Side-chain recognition between a minibinder and a glycolipid transfer protein domain

The target is a glycolipid transfer protein domain-containing protein from flowering plants (Mesangiospermae): MEGTVFTPSLEGMKHVKSESGVILTKPFLEVCKHILPVLEAGTKYASDPSKYEQLHSMVTVEVSAKIAKSSSSCTNGLLWLTRAMDFLVALFHNLVKHPEWQMSQACSDAYNKTLKKWHGWHASSSFSVAIKLPSERKKFMEIISGSGDINADIDKFCATFSPLLAANHKFLASVGMDDLKAS

The starting design is a 63-residue minibinder: MKKKKLSFEDKLEKFLKKKLKKDTKEFKKELGGKISKKKAKIKAWLFLLPSGYYIYEQFLSSF

Co-folded model of the target and the binder:
């Protein structure tokens, strides 16, 4: 493997914004897909690119059509993708900043800071069980590092990607869609 | 000491292990085999962690 697991996402980050600074749907989802599988929103982009080319425009379309709160909406998908990426950014930051932490500690801290407030008992139970399915920290870090400098790539990824997540949250909040909880 | 009944958490863990295995295979296949099985498993696990609500509903539907 050339570079780290982040190498494709860092390359893709160069294309996420248009010249006018607007977040573009397809490039944004491709950056996410290199780390976290994202299946549904890309399909709607392909079906109507003029409606869904700009990431936040697909939310505006669904809000106007009164389907944004549907569990199958692109808006709901974007909200939970954004929250999932908040968690992953926090997790990777923990791994760089706390080299002495085991994976379970790094995961738990990241979860408590990001997803816990949006999760009910059932989602929290799934998380608590999932962290027991571990890669050992050393093996995990070796796999994601490949031949590259994982600490440098994590720092660059977090610095460039976190503002995109913040922009998503700001936009979703502006249309009343950033405060939904799960059970 | 009584024999342990399979708890709700034990059933959930078994379900999550099965899902992790399935998703690992699916993610490896999605990229035409370009990604190693080890990386596919890590991506599957990283997906599993933040997706608790969605995954828990799938678990309940399996009953």
């Amino acid at each position: 493997m050339e570079g780290t697991v982040f190498t494709p996402s860092l390359e893709g980050m160069k294309h996420v914004k248009s010249e006018s600074g607007v977040i573009l749907t397809k490039p944004f989802l491709e950056v996410c897909k290199h780390i976290l599988p994202v299946l549904e929103a890309g399909t709607k982009y392909a079906s109507d690119p003029s409606k869904y080319e700009q990431l936040h425009s697909m939310v505006t379309v669904e809000v106007s059509a009164k389907i944004a709160k549907s569990s199958s909406s692109c808006t709901n998908g974007l909200l939970w993708l954004t929250r999932a990426m908040d968690f992953l950014v926090a997790l990777f930051h923990n791994l760089v900043k706390h080299p002495e932490w085991q994976m379970s500690q790094a995961c738990s801290d990241a979860y408590n800071k990001t997803l816990k407030k949006w999760h009910g008992w059932h989602a929290s139970s799934s998380f608590s069980v999932a962290i027991k399915l571990p890669s050992e920290r050393k093996k995990f870090m070796e796999i994601i590092s490949g031949s590259g400098d994982i600490n440098a790539d994590i720092d660059k990824f977090c610095a460039t990607f976190s503002p995109l997540l913040a922009a998503n949250h700001k936009f979703l909040a502006s249309v009343g869609m950033d405060d939904l909880k799960a059970s | 000491m009584k024999k342990k009944k399979l708890s709700f958490e034990d059933k959930l863990e078994k379900f999550l292990k099965k899902k992790l295995k399935k998703d690992t295979k699916e993610f490896k296949k999605e990229l035409g085999g370009k990604i190693s099985k080890k990386k596919a498993k890590i991506k599957a696990w990283l997906f599993l962690l933040p997706s608790g609500y969605y995954i828990y509903e799938q678990f309940l539907s399996s009953f």

The site is largely helical. Binder helix 2 lays I42, W45, L46, L49 and P50 against a hydrophobic surface that includes target F87, L88, F127, F140 and I143, while helix 1 covers target P37, V129, A130 and L133. All structures here, and all judgments of whether binding rises, falls or holds, come from computation rather than measurement. Each trial is compared with the current lead, initially the starting design.

Trial 1. L16K+E30D+L46Y+Y53H replaces L16, which rests on target V129 and A130; E30, which has no steady partner; L46, on target L88 and F140; and Y53, on target A182. Its predicted effect is to weaken binding greatly. No reliable complex emerges. A tyrosine hydroxyl in hydrophobic surroundings could be costly, but no single substitution can be blamed.

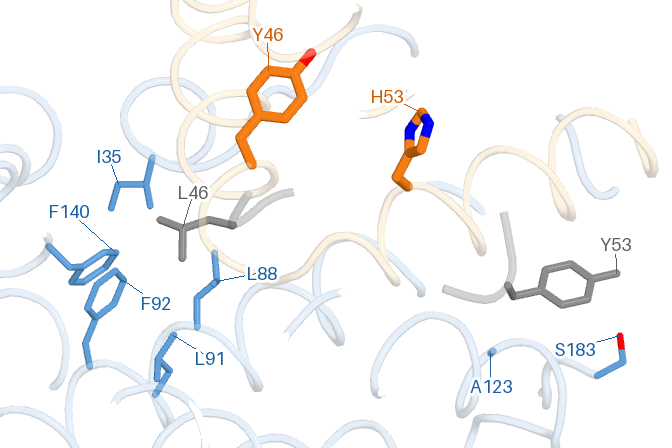
L46Y and Y53H are overlaid on the earlier pose near target L88, F140 and S183, with old side chains gray, new ones orange and target residues blue. Here and below, any dashes link polar atoms that lie close in one sampled model; the description keeps to bonds found in a majority of the models.

Trial 2. L16V+F27R alters the leucine on target V129 and A130 and the phenylalanine on target P37. For this variant, predicted binding persists about unchanged. Both new side chains keep the same partners, suggesting that valine and the aliphatic stem of arginine supply adequate nonpolar surface.

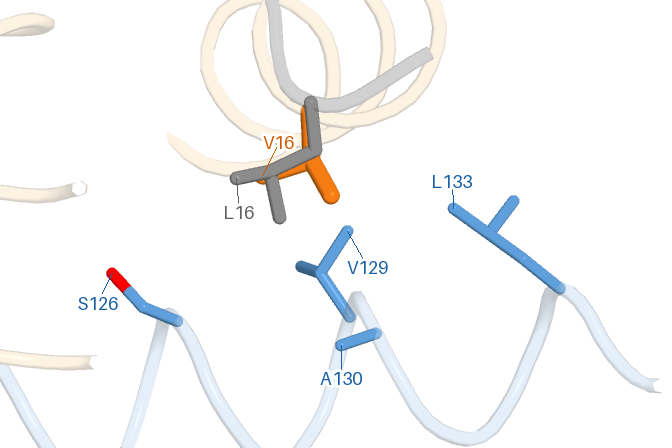
L16V is shown beside target V129 and A130.

Trial 3. E30Q+K39P changes the unengaged E30 and a lysine lying against target M1. The pair is computed to be strongly unfavorable for binding. The binder cannot be placed with confidence; proline, which lacks a backbone NH, may disturb this stretch of helix 2.

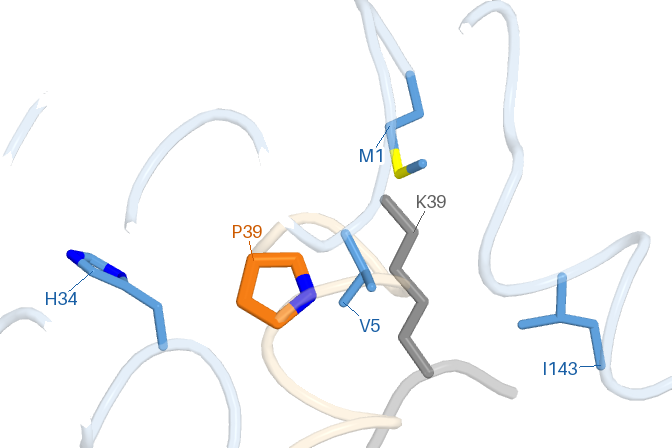
K39P is overlaid on the earlier pose near target M1, V5 and I143.

Trial 4. E13D+F27A shortens side chains that touch target V129 and P37, respectively. What it produces in the model is weaker binding. Both contacts survive, so the loss may reflect less buried surface at either position.

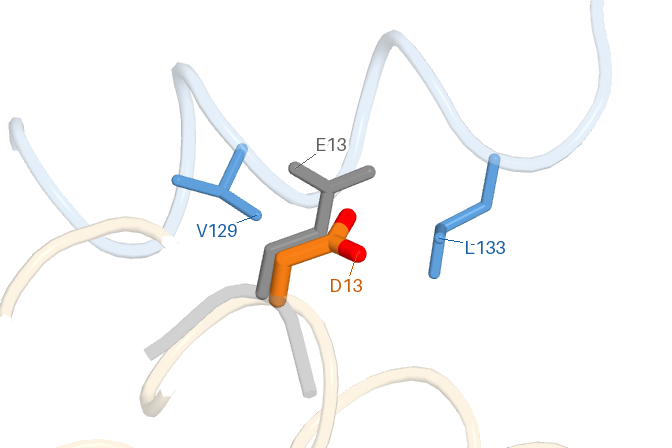
E13D is shown with target V129 and L133.

Trial 5. Y53E replaces the ring resting on target A182 with an acidic side chain. If tested, it is expected to come out ahead of the current lead. Glutamate retains that contact and adds a hydrogen bond to the backbone of target S183, a plausible source of the gain. Binder W45 also reaches target L133. Y53E is carried forward.

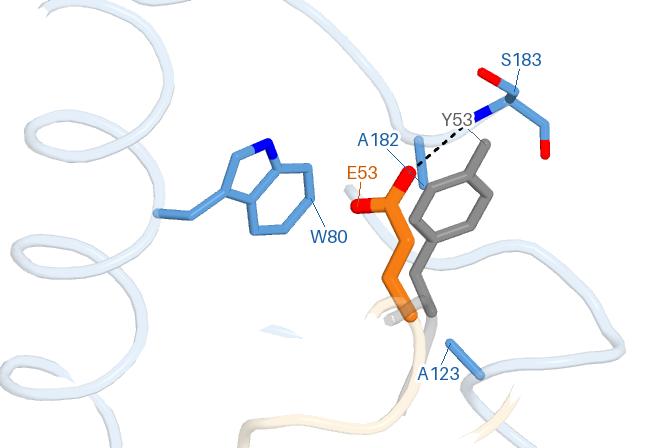
Y53E is shown with target A182 and S183.

Trial 6. E13D+L16M+L20F+Y54F changes E13 and L16, both on target V129, along with L20, which grazes target L133, and Y54, which has no steady partner. The predicted effect is to weaken binding sharply. No dependable pose is available to explain it, although E13D also belongs to the weaker variant of trial 4.

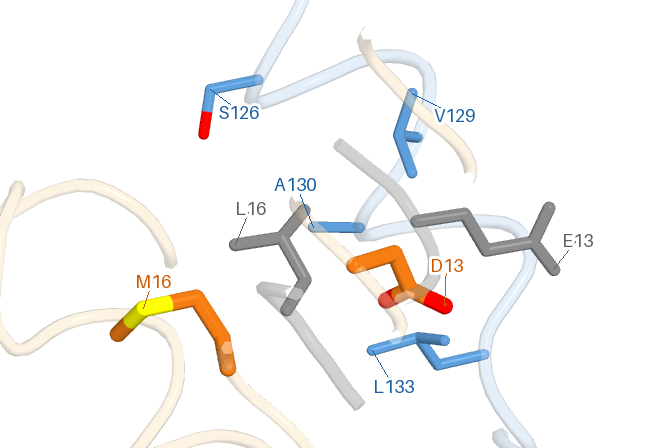
L16M and E13D are overlaid on the earlier pose near target V129, A130 and L133.

Trial 7. E30H replaces a glutamate that only brushes target K33. Modelled binding stays much the same. Histidine finds no steady partner, and binder W45 loses contact with target L133 and S135, so these interactions appear to contribute little here.

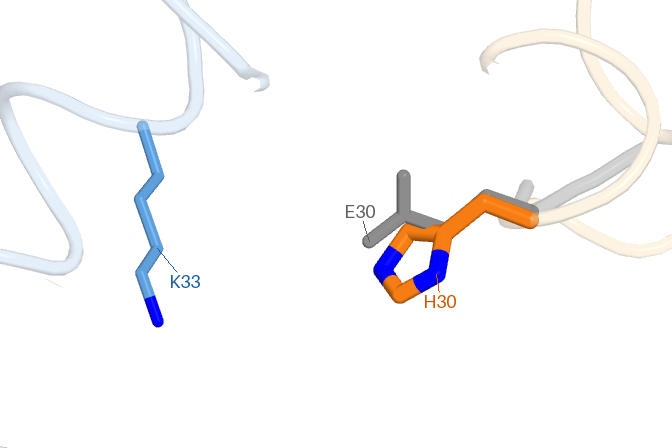
E30H is shown near target K33.

Trial 8. L31R puts a charge in place of a leucine with no lasting target contact. It is predicted to be highly unfavorable for binding. The bound arrangement becomes uncertain, and contacts offer no explanation; the leucine might support the binder's own fold.

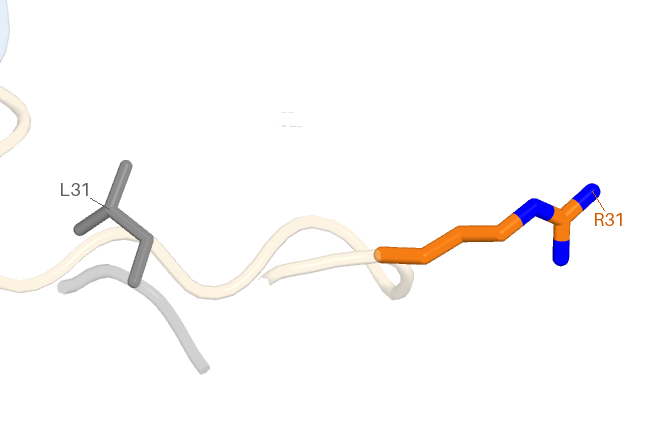
L31R is overlaid on the earlier pose, with no target residue near enough to draw.

Trial 9. L46F enlarges the leucine seated against target L88 and F140. What it produces is weaker predicted binding. The ring additionally reaches target I35 and F92, but binder F8 loses target W121 and binder W45 loses target L133. The extra bulk may shift the binder, gaining local contact at the expense of overall fit.

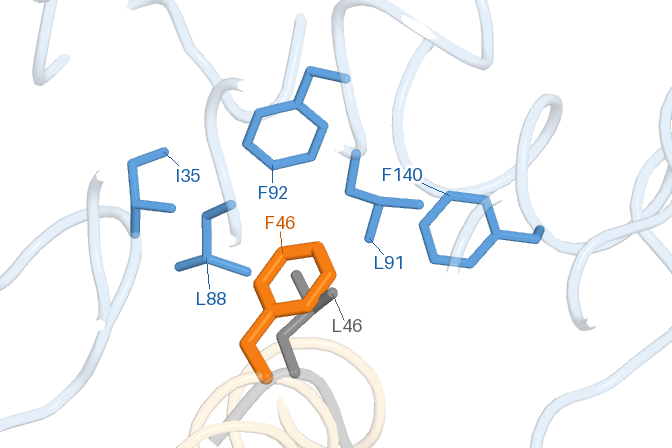
L46F is shown among target I35, L88, F92 and F140.

Trial 10. L16Q+K39R changes the leucine on target V129 and A130 and the lysine now lying on target I143. By prediction, it should finish ahead of the current lead. Q16 keeps the packing and hydrogen-bonds to the target's S126 side chain and S126 and A130 backbone. R39 meets target M1 and V5 and bonds to the backbone of target G3 and I143. Both offer a nonpolar stem with a hydrogen-bonding tip, and either could account for the gain. Both are retained.

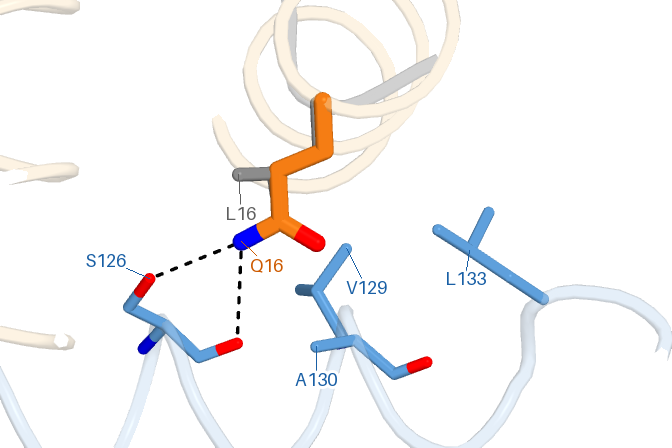
L16Q is shown with target S126, V129 and A130.

Trial 11. P50V replaces a helix 2 proline that sits against target A84 and F87. Its computed effect is to strengthen binding. Valine keeps both partners and adds target L36 and L115, while binder R39 gains a salt bridge to target E2. Fuller hydrophobic packing or a more regular helix may outweigh the contacts lost by binder L46 and F47. P50V joins the current lead.

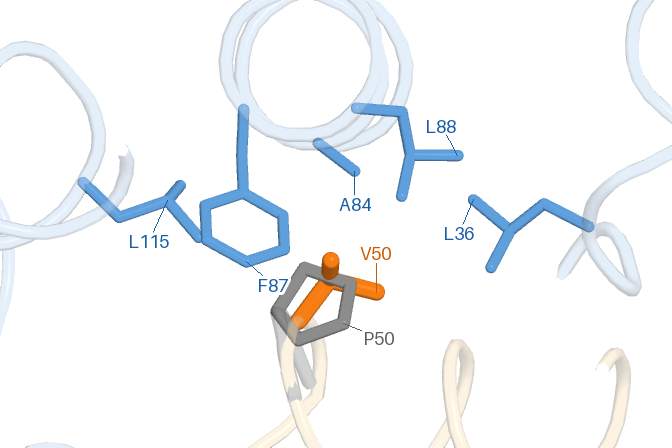
P50V is shown among target L36, A84, F87 and L115.

Trial 12. D23W+K43L+F47A+E53K spans both helices. D23 has no steady partner; K43 bonds to the backbone of target K33 and lies along target I35, L36 and P37; F47 touches target P37 and L39; and E53 now only skims target H122 and A123. For this variant, predicted binding improves. W23 covers target L39 and L43 rests on target I35 and P37, while A47 and K53 make only glancing contact. Binder E30 and L31 now engage target K33, the former through a salt bridge. Redistributed hydrophobic bulk may suit this edge of the site, though the contributions cannot be separated. All four are kept.

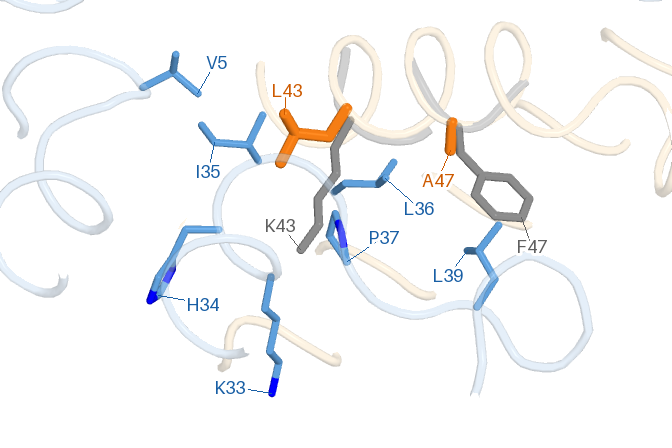
K43L and F47A are shown with target I35, L36, P37 and L39.

Trial 13. L31R recurs, with the leucine now lying against target K33 and H34. It is computed to be unfavorable for binding. Arginine bonds to the backbone of target H34, but binder E30 loses its salt bridge to target K33. Lost packing and a positive charge near that lysine may outweigh the new bond, although trial 8 suggests a cost independent of these contacts.

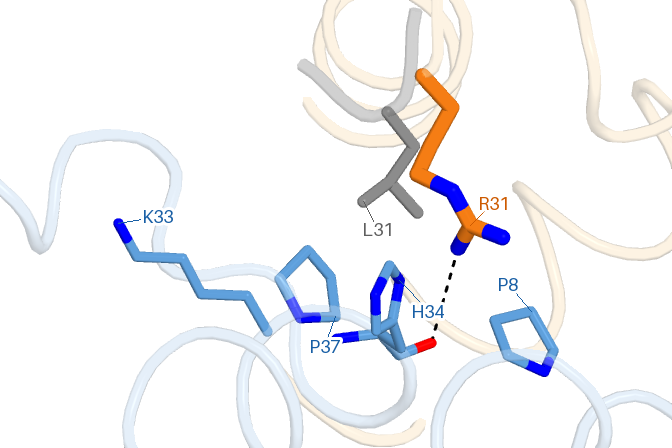
L31R is shown with target K33, H34 and P37.

Trial 14. Q16Y replaces the glutamine hydrogen-bonded to target S126 and A130. The expected result is weaker binding. Tyrosine preserves the packing and the bond to the serine side chain but forfeits both backbone bonds, which suggests that the amide's geometry matters.

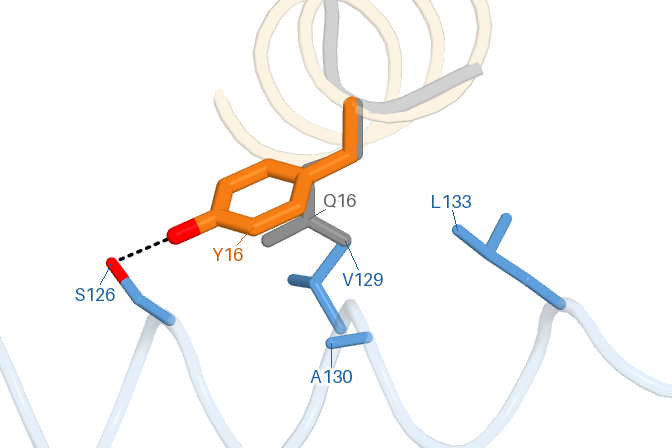
Q16Y is shown with target S126, V129 and A130.

Trial 15. K2S changes a binder loop residue with no steady hold on the target. If tested, it is predicted to come out roughly level with the current lead. Serine is likewise unengaged, which probably explains the tolerance, and a new contact between binder R39 and target M1 makes no evident difference.

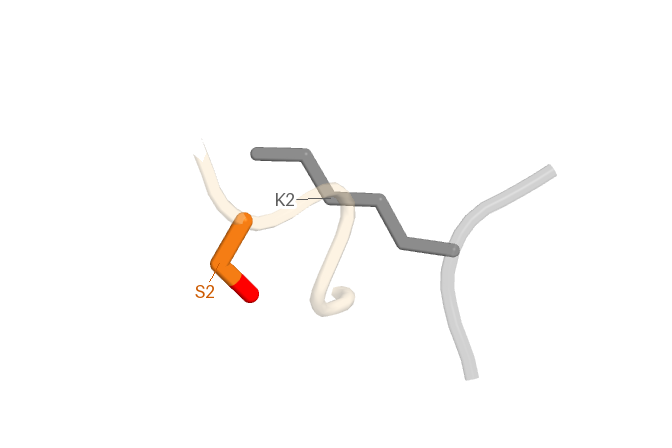
K2S is shown with the old binder overlaid on the new pose and no target residue near enough to draw.

Trial 16. Y54M replaces a tyrosine that now rests on target A41 and G42. Its modelled effect is to leave binding essentially as it is. Methionine touches target E40 instead, and binder K53 settles against target A182, apparently an even exchange.

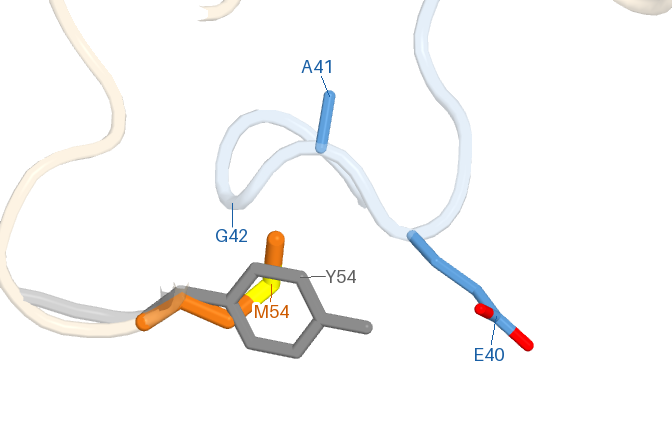
Y54M is shown with target E40, A41 and G42.

Trial 17. L31F substitutes a ring for the leucine on target K33 and H34. For this variant, predicted binding deteriorates. Phenylalanine keeps target H34 but trades target K33 for P37, and binder K22 gains a salt bridge to target E40. Since a hydrophobic replacement also falls short, leucine's shape probably matters.

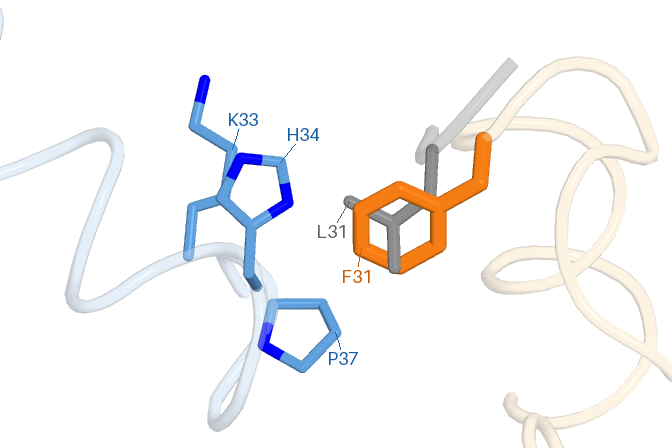
L31F is shown with target K33, H34 and P37.

The best design is that of trial 12, which carries L16Q+D23W+K39R+K43L+F47A+P50V+Y53K and is predicted to bind far better than the start: MKKKKLSFEDKLEKFQKKKLKKWTKEFKKELGGKISKKRAKILAWLALLVSGKYIYEQFLSSF

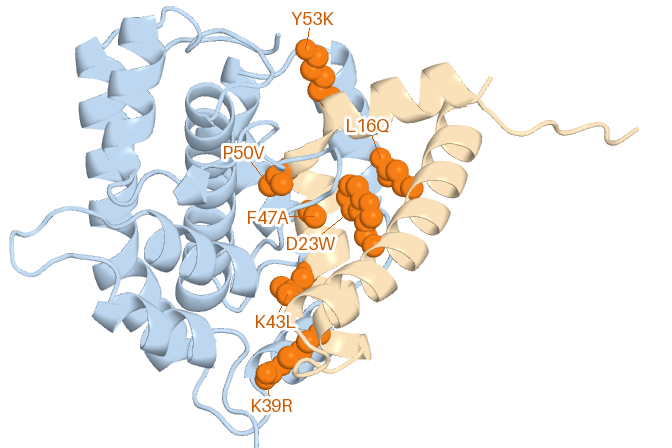
The final complex is shown with the target pale blue, the binder pale orange and side chains that differ from the start as orange spheres.

For this target, the predictions favor a closely fitted hydrophobic face on binder helix 2. I42 and W45 meet the region around target F140, L46 meets target L88, and L49 and V50 share target F87. Valine is preferred to proline at position 50, whereas the roles of I42, W45 and L49 are inferred from contacts alone.

Around this core, the favored design uses glutamine at 16 and arginine at 39 to hydrogen-bond to the target backbone. Binder W23, L31 and L43 supply nonpolar cover from target K33 to L39, and binder positions 2 and 54 tolerate the changes tried. The predictions argue against an aromatic ring at 46, tyrosine at 16, and arginine or phenylalanine at 31. Less certainly, because they appear only in combinations, proline at 39 and aspartate at 13 are also best avoided.